# Designing a minibinder for a DsrE/DsrF-like protein

The target is a DsrE/DsrF-like family protein from Thermotogae.

Target sequence: MSAEVMILAFEGKKACFLHALLNALDMSEKGIEVAIVMEGESPSLLKEIVNETDALHGLYSEAKRKGLIKAVCYGCSKLMGVLEIVEKEGLPLNGSMKNHVPLAPYVERGAEIITF

Starting binder: QEGYDSSITFVIPKKDEKLALKMAEYLKKKYEMKEKAPSGADALVFEIENKKFIAMLFRMKNTFQLNVYGKEPDYEELLEKVLKELIEIIKENQ

Folding the sequences together gives this model.
Amino acid sequence: MSAEVMILAFEGKKACFLHALLNALDMSEKGIEVAIVMEGESPSLLKEIVNETDALHGLYSEAKRKGLIKAVCYGCSKLMGVLEIVEKEGLPLNGSMKNHVPLAPYVERGAEIITF
Amino acid sequence: QEGYDSSITFVIPKKDEKLALKMAEYLKKKYEMKEKAPSGADALVFEIENKKFIAMLFRMKNTFQLNVYGKEPDYEELLEKVLKELIEIIKENQ
């Protein structure tokens, strides 16, 4: 099923990612098809949120279990030094636009794109 | 289902490198895909594509990750077919 909303998690700040996770989970619970895409600085947050003691761990784990994290930018993850964490977490890498995630497919299908 | 939300992701142990390459070569031959990524320069082993989907093979520290993404709005049926075909290749190698 094609995503109706794409949440672009761009900022590497926990406050921003908190709202990305909250909205993705809320949309999913309400039957809205939603995709979280992590690129820019947000992949760096994996260093912290994969730890069970991190405040965002629960929300992150739930979004991950539901398969809402549809792509993590390869080029950005390499720059942020988190490729090993992405591997350990089994998160899907995408680098089809010169090592980065293309937004055009979402634009072409008319998905709502919301950036955090 | 769509670009990044409809990806098929296979995580393949490093010891099964031949399987990972076989799966990628199957897609390349079956679907007449063109190779685009530079070989051997970094974690992206190769990227192959046609008009309907892209497949990327990443060499990670302990695994390979083969990702397949659709490029067209109606790619869901195609990706489901690709998924079944790749699963059969995995079963044949076990």

All structures and binding effects here are computed estimates, untested by experiment.

## The binder's sheet and flanking loops

Following F58->Y, M60->V and P73->V, the complex shows weaker predicted binding. In the starting binder, F58 rests against target Y74 and L93, M60 lies against target L83, E87 and L93, and P73 grazes target S2. The variant cannot be placed reliably, so its contacts are unknown. Valine may be too short to replace methionine, but any of the mutations could be responsible.

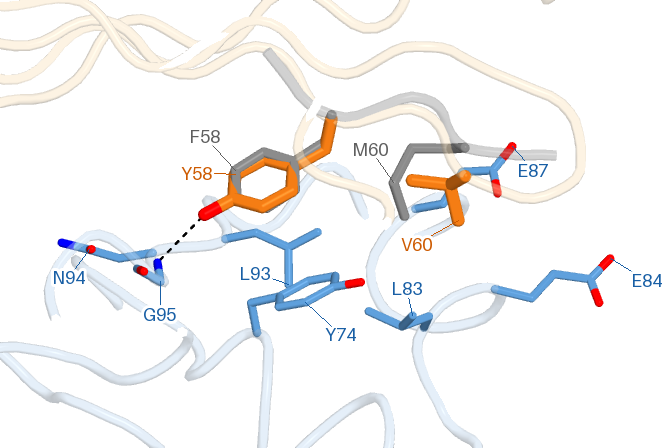
F58->Y and M60->V near target Y74, L83, E87 and L93, with old side chains gray, new ones orange and target residues blue. Each close-up shows one of several predicted models, with close polar atoms joined by dashes; the description keeps to bonds found in a majority of the models.

Swapped into the starting design, E2->L, L44->V and N62->S leave predicted binding about the same and are not kept. S62 retains the backbone hydrogen bond to target E87 and adds one from its side chain, while binder D5 gains a salt bridge to target K70. However, position 2 lets go of target S2 and R109, and D5 loses its bonds to target A3 and R109. The gains and losses may cancel.

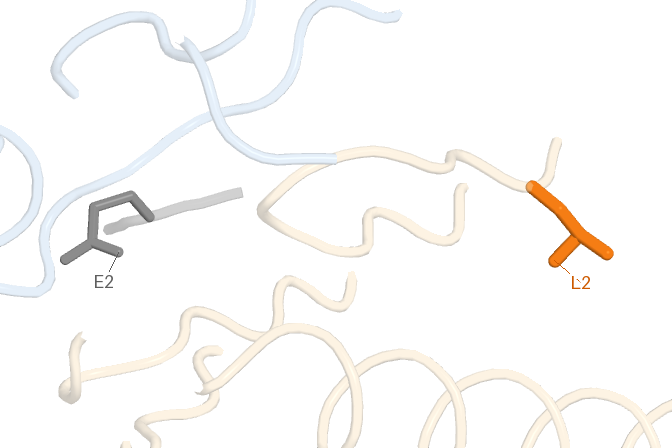
E2->L, with the old binder laid onto the new pose and no target residue close enough to draw.

With I54->L, K61->R and T63->I, the binder is predicted to hold the target less firmly, so the starting design stays. Originally, I54 touches target S96, K61 forms a salt bridge with target E84, and T63 hydrogen-bonds to target E87 through both backbone and side chain. No dependable pose emerges for the variant. Isoleucine lacks threonine's hydroxyl, which is one plausible cost.

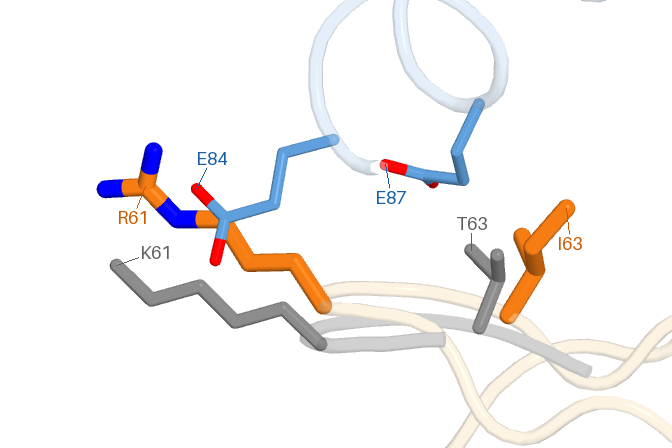
K61->R and T63->I beside target E84 and E87.

Q1->F, E2->W and F58->L bring a predicted loss of affinity and are dropped. Beforehand, Q1 brushes the target's N-terminus, E2 contacts target S2 and R109, and F58 covers target Y74 and L93. The new arrangement is uncertain. Losing the ring at 58 could matter, as could adding bulky aromatics at the binder's tip.

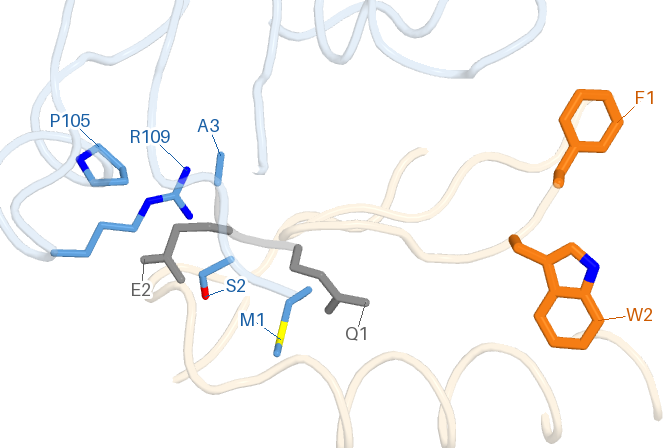
Q1->F and E2->W near target M1, S2 and R109, with the variant laid onto the earlier pose.

## The binder's second helix and the strand before it

Following E77->K, the complex shows improved predicted binding, making this the best design so far. Neither residue at this helix position makes a lasting target contact, and binder D5 actually loses its salt bridge to target R109. The contacts do not explain the gain.

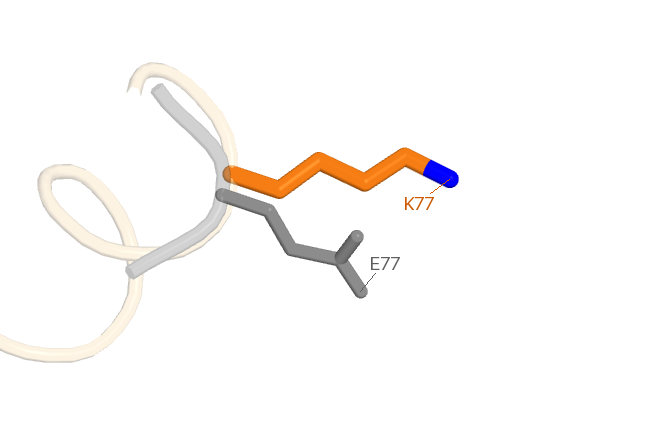
E77->K, with no target residue close enough to draw.

Introduced into the best design so far, N67->D and K71->Y sharply impair modeled binding and are discarded. N67, on strand 5, hydrogen-bonds to the backbone of target L93, while K71 only skims target R109. The variant has no trustworthy pose. Aspartate cannot donate a hydrogen bond as asparagine can, which may hurt here, though its effect is not separated from the tyrosine's.

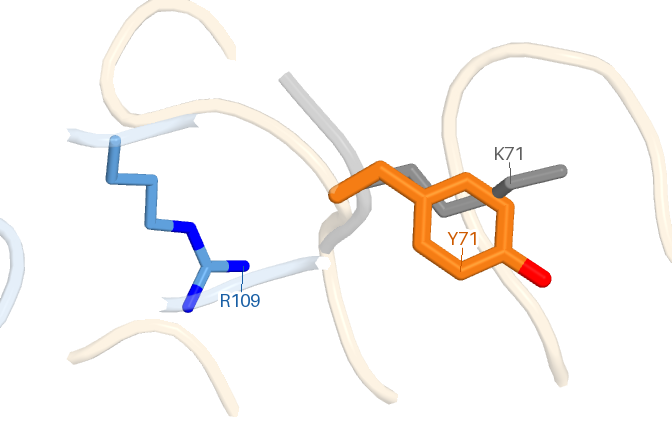
K71->Y near target R109, with the variant laid onto the earlier pose.

## Around target E87 and L93

With E2->N, M60->L and P73->K, the binder is expected to hold the target about as firmly, and the set is not kept. L60 preserves methionine's contacts with target E87 and L93, though not with target L83. Position 2 has no stable contact before or after, and K73 just reaches target S2. Leucine appears to be an adequate nonpolar substitute.

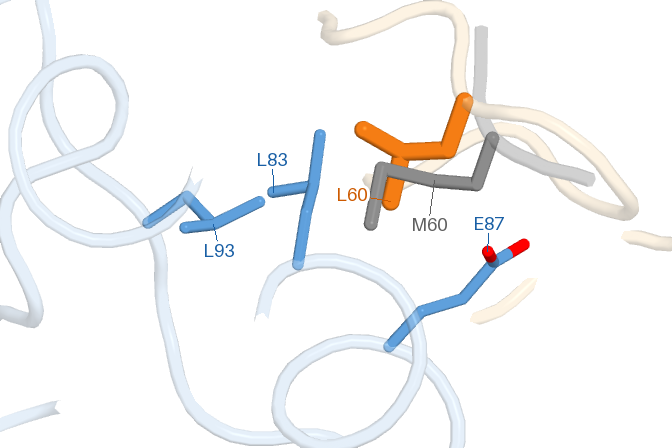
M60->L beside target L83, E87 and L93.

F58->Y, N62->Y and E72->S register a predicted affinity gain and are carried forward. Y58 keeps its ring against target Y74 and L93 and adds a hydrogen bond to the backbone of target G95. Y62 retains the backbone bond to target E87 while laying its side chain against target E84 and E87. S72 grazes target S2, and binder A43 loses a hydrogen bond to target Y74.

Either tyrosine could be helping, since each adds to what the old residue does. F58->Y also appears in the first variant, a reminder that a group's result is no verdict on each member.

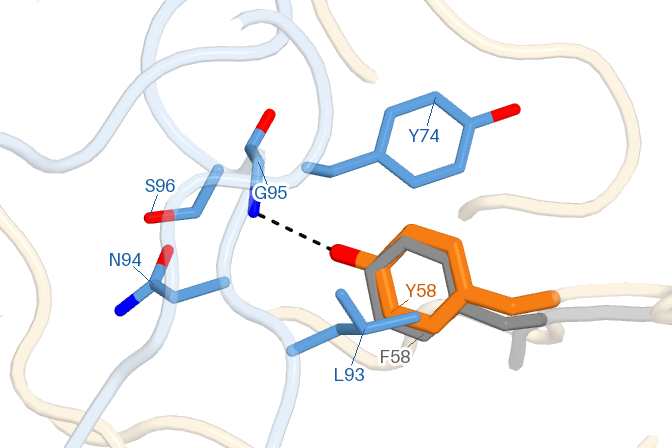
F58->Y among target Y74, L93 and G95.

Following M60->L and G70->E, computed binding improves, and both mutations stay. L60 touches target E87 and L93 just as methionine does. On strand 5, a glycine with no steady partner becomes a glutamate that forms a salt bridge with target R109. That charge pair is a plausible source of the gain, although no variant tests it alone.

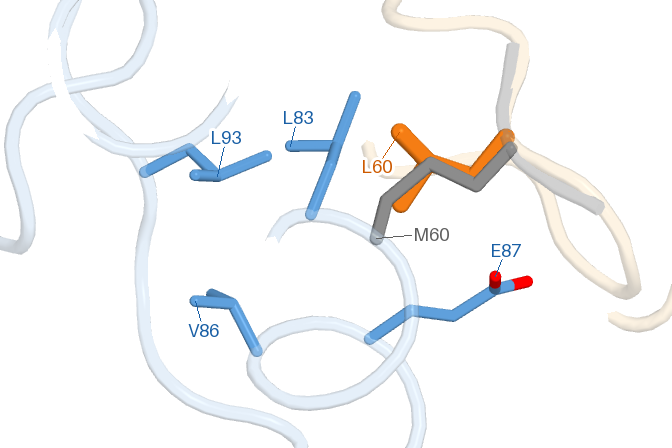
M60->L near target L83, V86, E87 and L93.

Swapped into the best design so far, L60->F greatly weakens predicted binding, so leucine stays. Leucine fits against target E87 and L93, whereas the phenylalanine variant cannot be positioned with confidence. This mutation stands alone, and it suggests that a site accepting methionine or leucine has trouble with a broad, rigid ring.

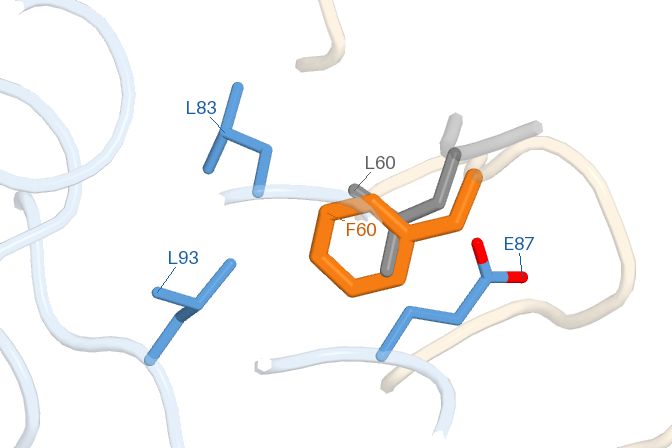
L60->F beside target L83, E87 and L93.

With S7->D and L60->W, the modeled binder holds the target far less firmly, and both are rejected. S7, on strand 2, has no regular contact to lose, but L60 sits against target E87 and L93. The variant's placement is unresolved. Tryptophan may crowd the site as phenylalanine seems to, though the new charge at 7 could also contribute.

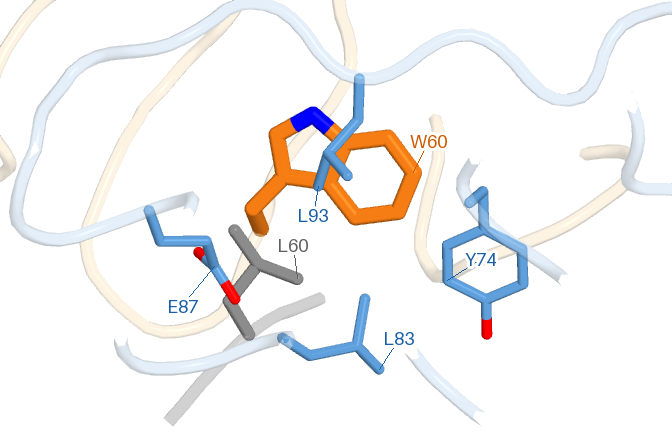
L60->W among target Y74, L83, E87 and L93.

## Along the target loop from P92 to S96

S7->M brings a predicted drop in affinity and is not kept. Unlike serine, methionine reaches target P92, but the binder's pose shifts too. Accommodating the longer side chain may disturb the fit elsewhere, so an added contact need not mean a better interface.

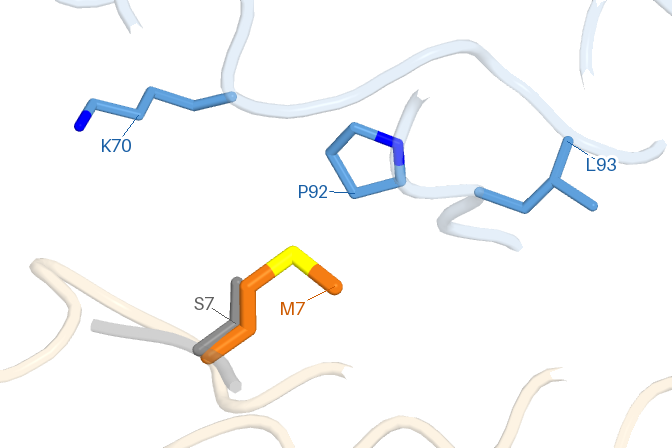
S7->M near target K70, P92 and L93.

Following A43->F and Y69->N, the complex shows much poorer predicted binding, and the pair is set aside. Loop residue A43 nestles against target Y74, while Y69 hydrogen-bonds to the backbone of target L93 and lies along target N94 and S96. No reliable pose shows the new contacts. Asparagine may fall short of tyrosine's reach, phenylalanine may overfill alanine's space, or both.

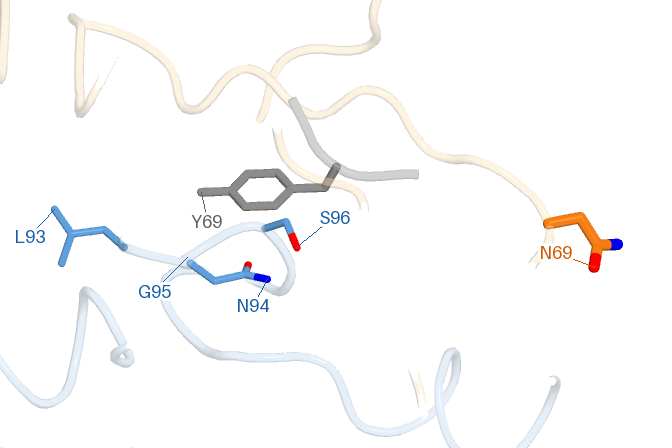
Y69->N near target L93, N94, G95 and S96, with the variant laid onto the earlier pose.

## The binder's first strand and its contacts with target Y74 and E87

Added to the best design so far, G3->L, G40->Q and T63->H severely impair predicted binding and are dropped. Position 3 loses a faint contact with target E33, and position 40 trades one with target N99 for one with target K78. H63 only grazes target E87, giving up both of threonine's hydrogen bonds. That loss is a likely cost, though replacing flexible glycines could also matter.

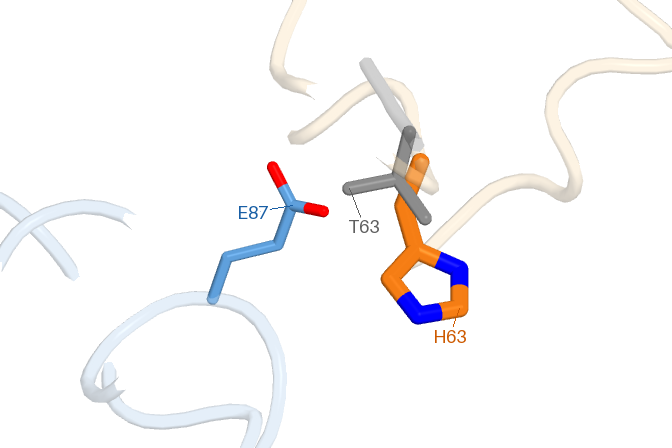
T63->H beside target E87.

With E2->N, G3->Y and L44->D, the binder is predicted to grip more firmly, and this becomes the best design so far. N2 and Y3 make no persistent contact, and D44 merely brushes target Y74, as leucine does. The new contacts are nearby: binder D42 now hydrogen-bonds to target Y74 and leans on it, as binder V45 also comes against that residue. The benefit may be indirect, through a resettled loop, and cannot be assigned to one mutation.

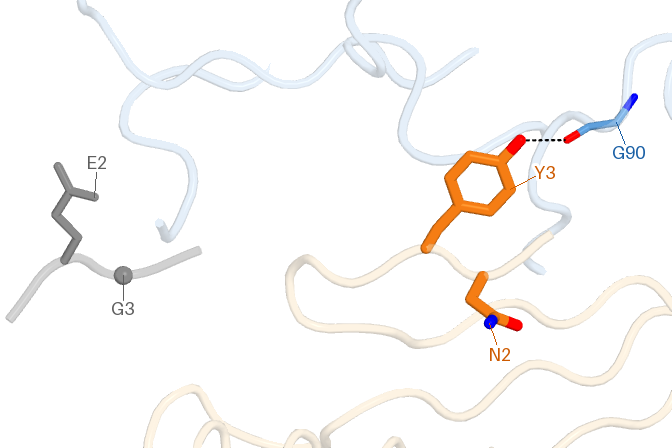
G3->Y and E2->N near target G90, with the old binder laid onto the new pose.

T63->Y produces a large predicted loss of affinity, so threonine stays. Y63 keeps the backbone hydrogen bond to target E87 and rests against it, but the side-chain hydrogen bond disappears. New contacts from binder Y4 to target K70 and binder D5 to target A3 evidently do not compensate. Together with the isoleucine and histidine variants, this suggests that position 63 needs a small side chain with a hydroxyl close to the backbone.

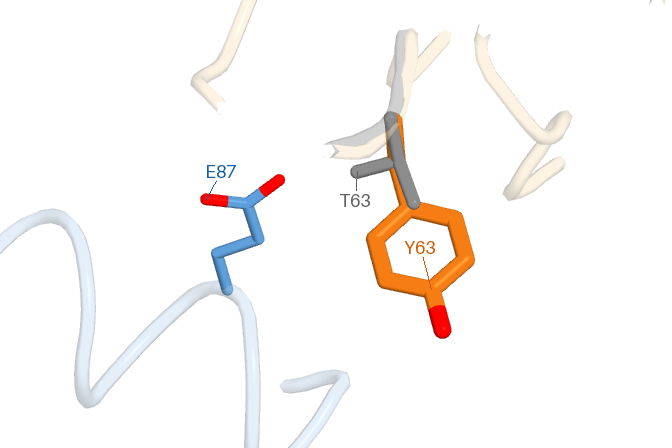
T63->Y beside target E87.

## The whole interface

The best design overall carries E2->N, G3->Y, L44->D, F58->Y, M60->L, N62->Y, G70->E, E72->S and E77->K. It has a confidently modeled interface and is predicted to bind far better than the starting design.

Final binder: QNYYDSSITFVIPKKDEKLALKMAEYLKKKYEMKEKAPSGADADVFEIENKKFIAMLYRLKYTFQLNVYEKSPDYEKLLEKVLKELIEIIKENQ

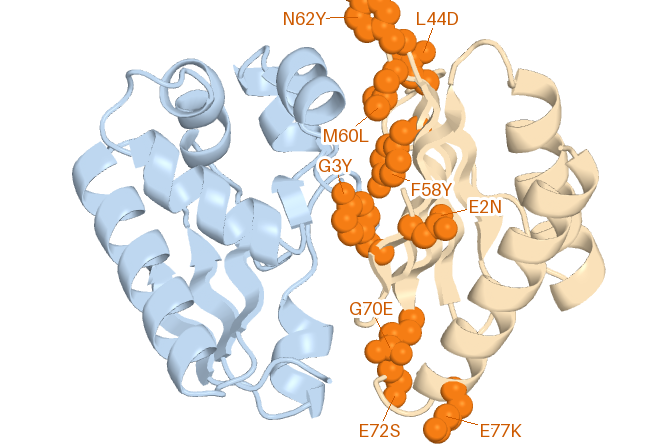
The final complex, with the target pale blue, the binder pale orange and side chains that differ from the start as orange spheres.

The predictions favor a binder sheet whose side chains hydrogen-bond to the target's loop backbone: Q65 to target L91 and L93, N67 and Y69 to target L93, and Y58 to target G95. Beside target E87, they favor a medium-sized aliphatic residue at binder position 60, backbone hydrogen bonds from positions 61 to 63, and threonine's hydroxyl at 63, with Y62 adding surface contact. Binder D42, V45 and Y58 gather around target Y74. Opposite charges complete the interface, pairing binder D5, D42, K61 and E70 with target K70, K78, E84 and R109, respectively.

The clearest things to avoid are an aromatic ring at binder position 60, a bulky replacement for T63 and methionine at 7. Replacing N67 or Y69 also looks unfavorable in the models, although that evidence comes only from combined mutations.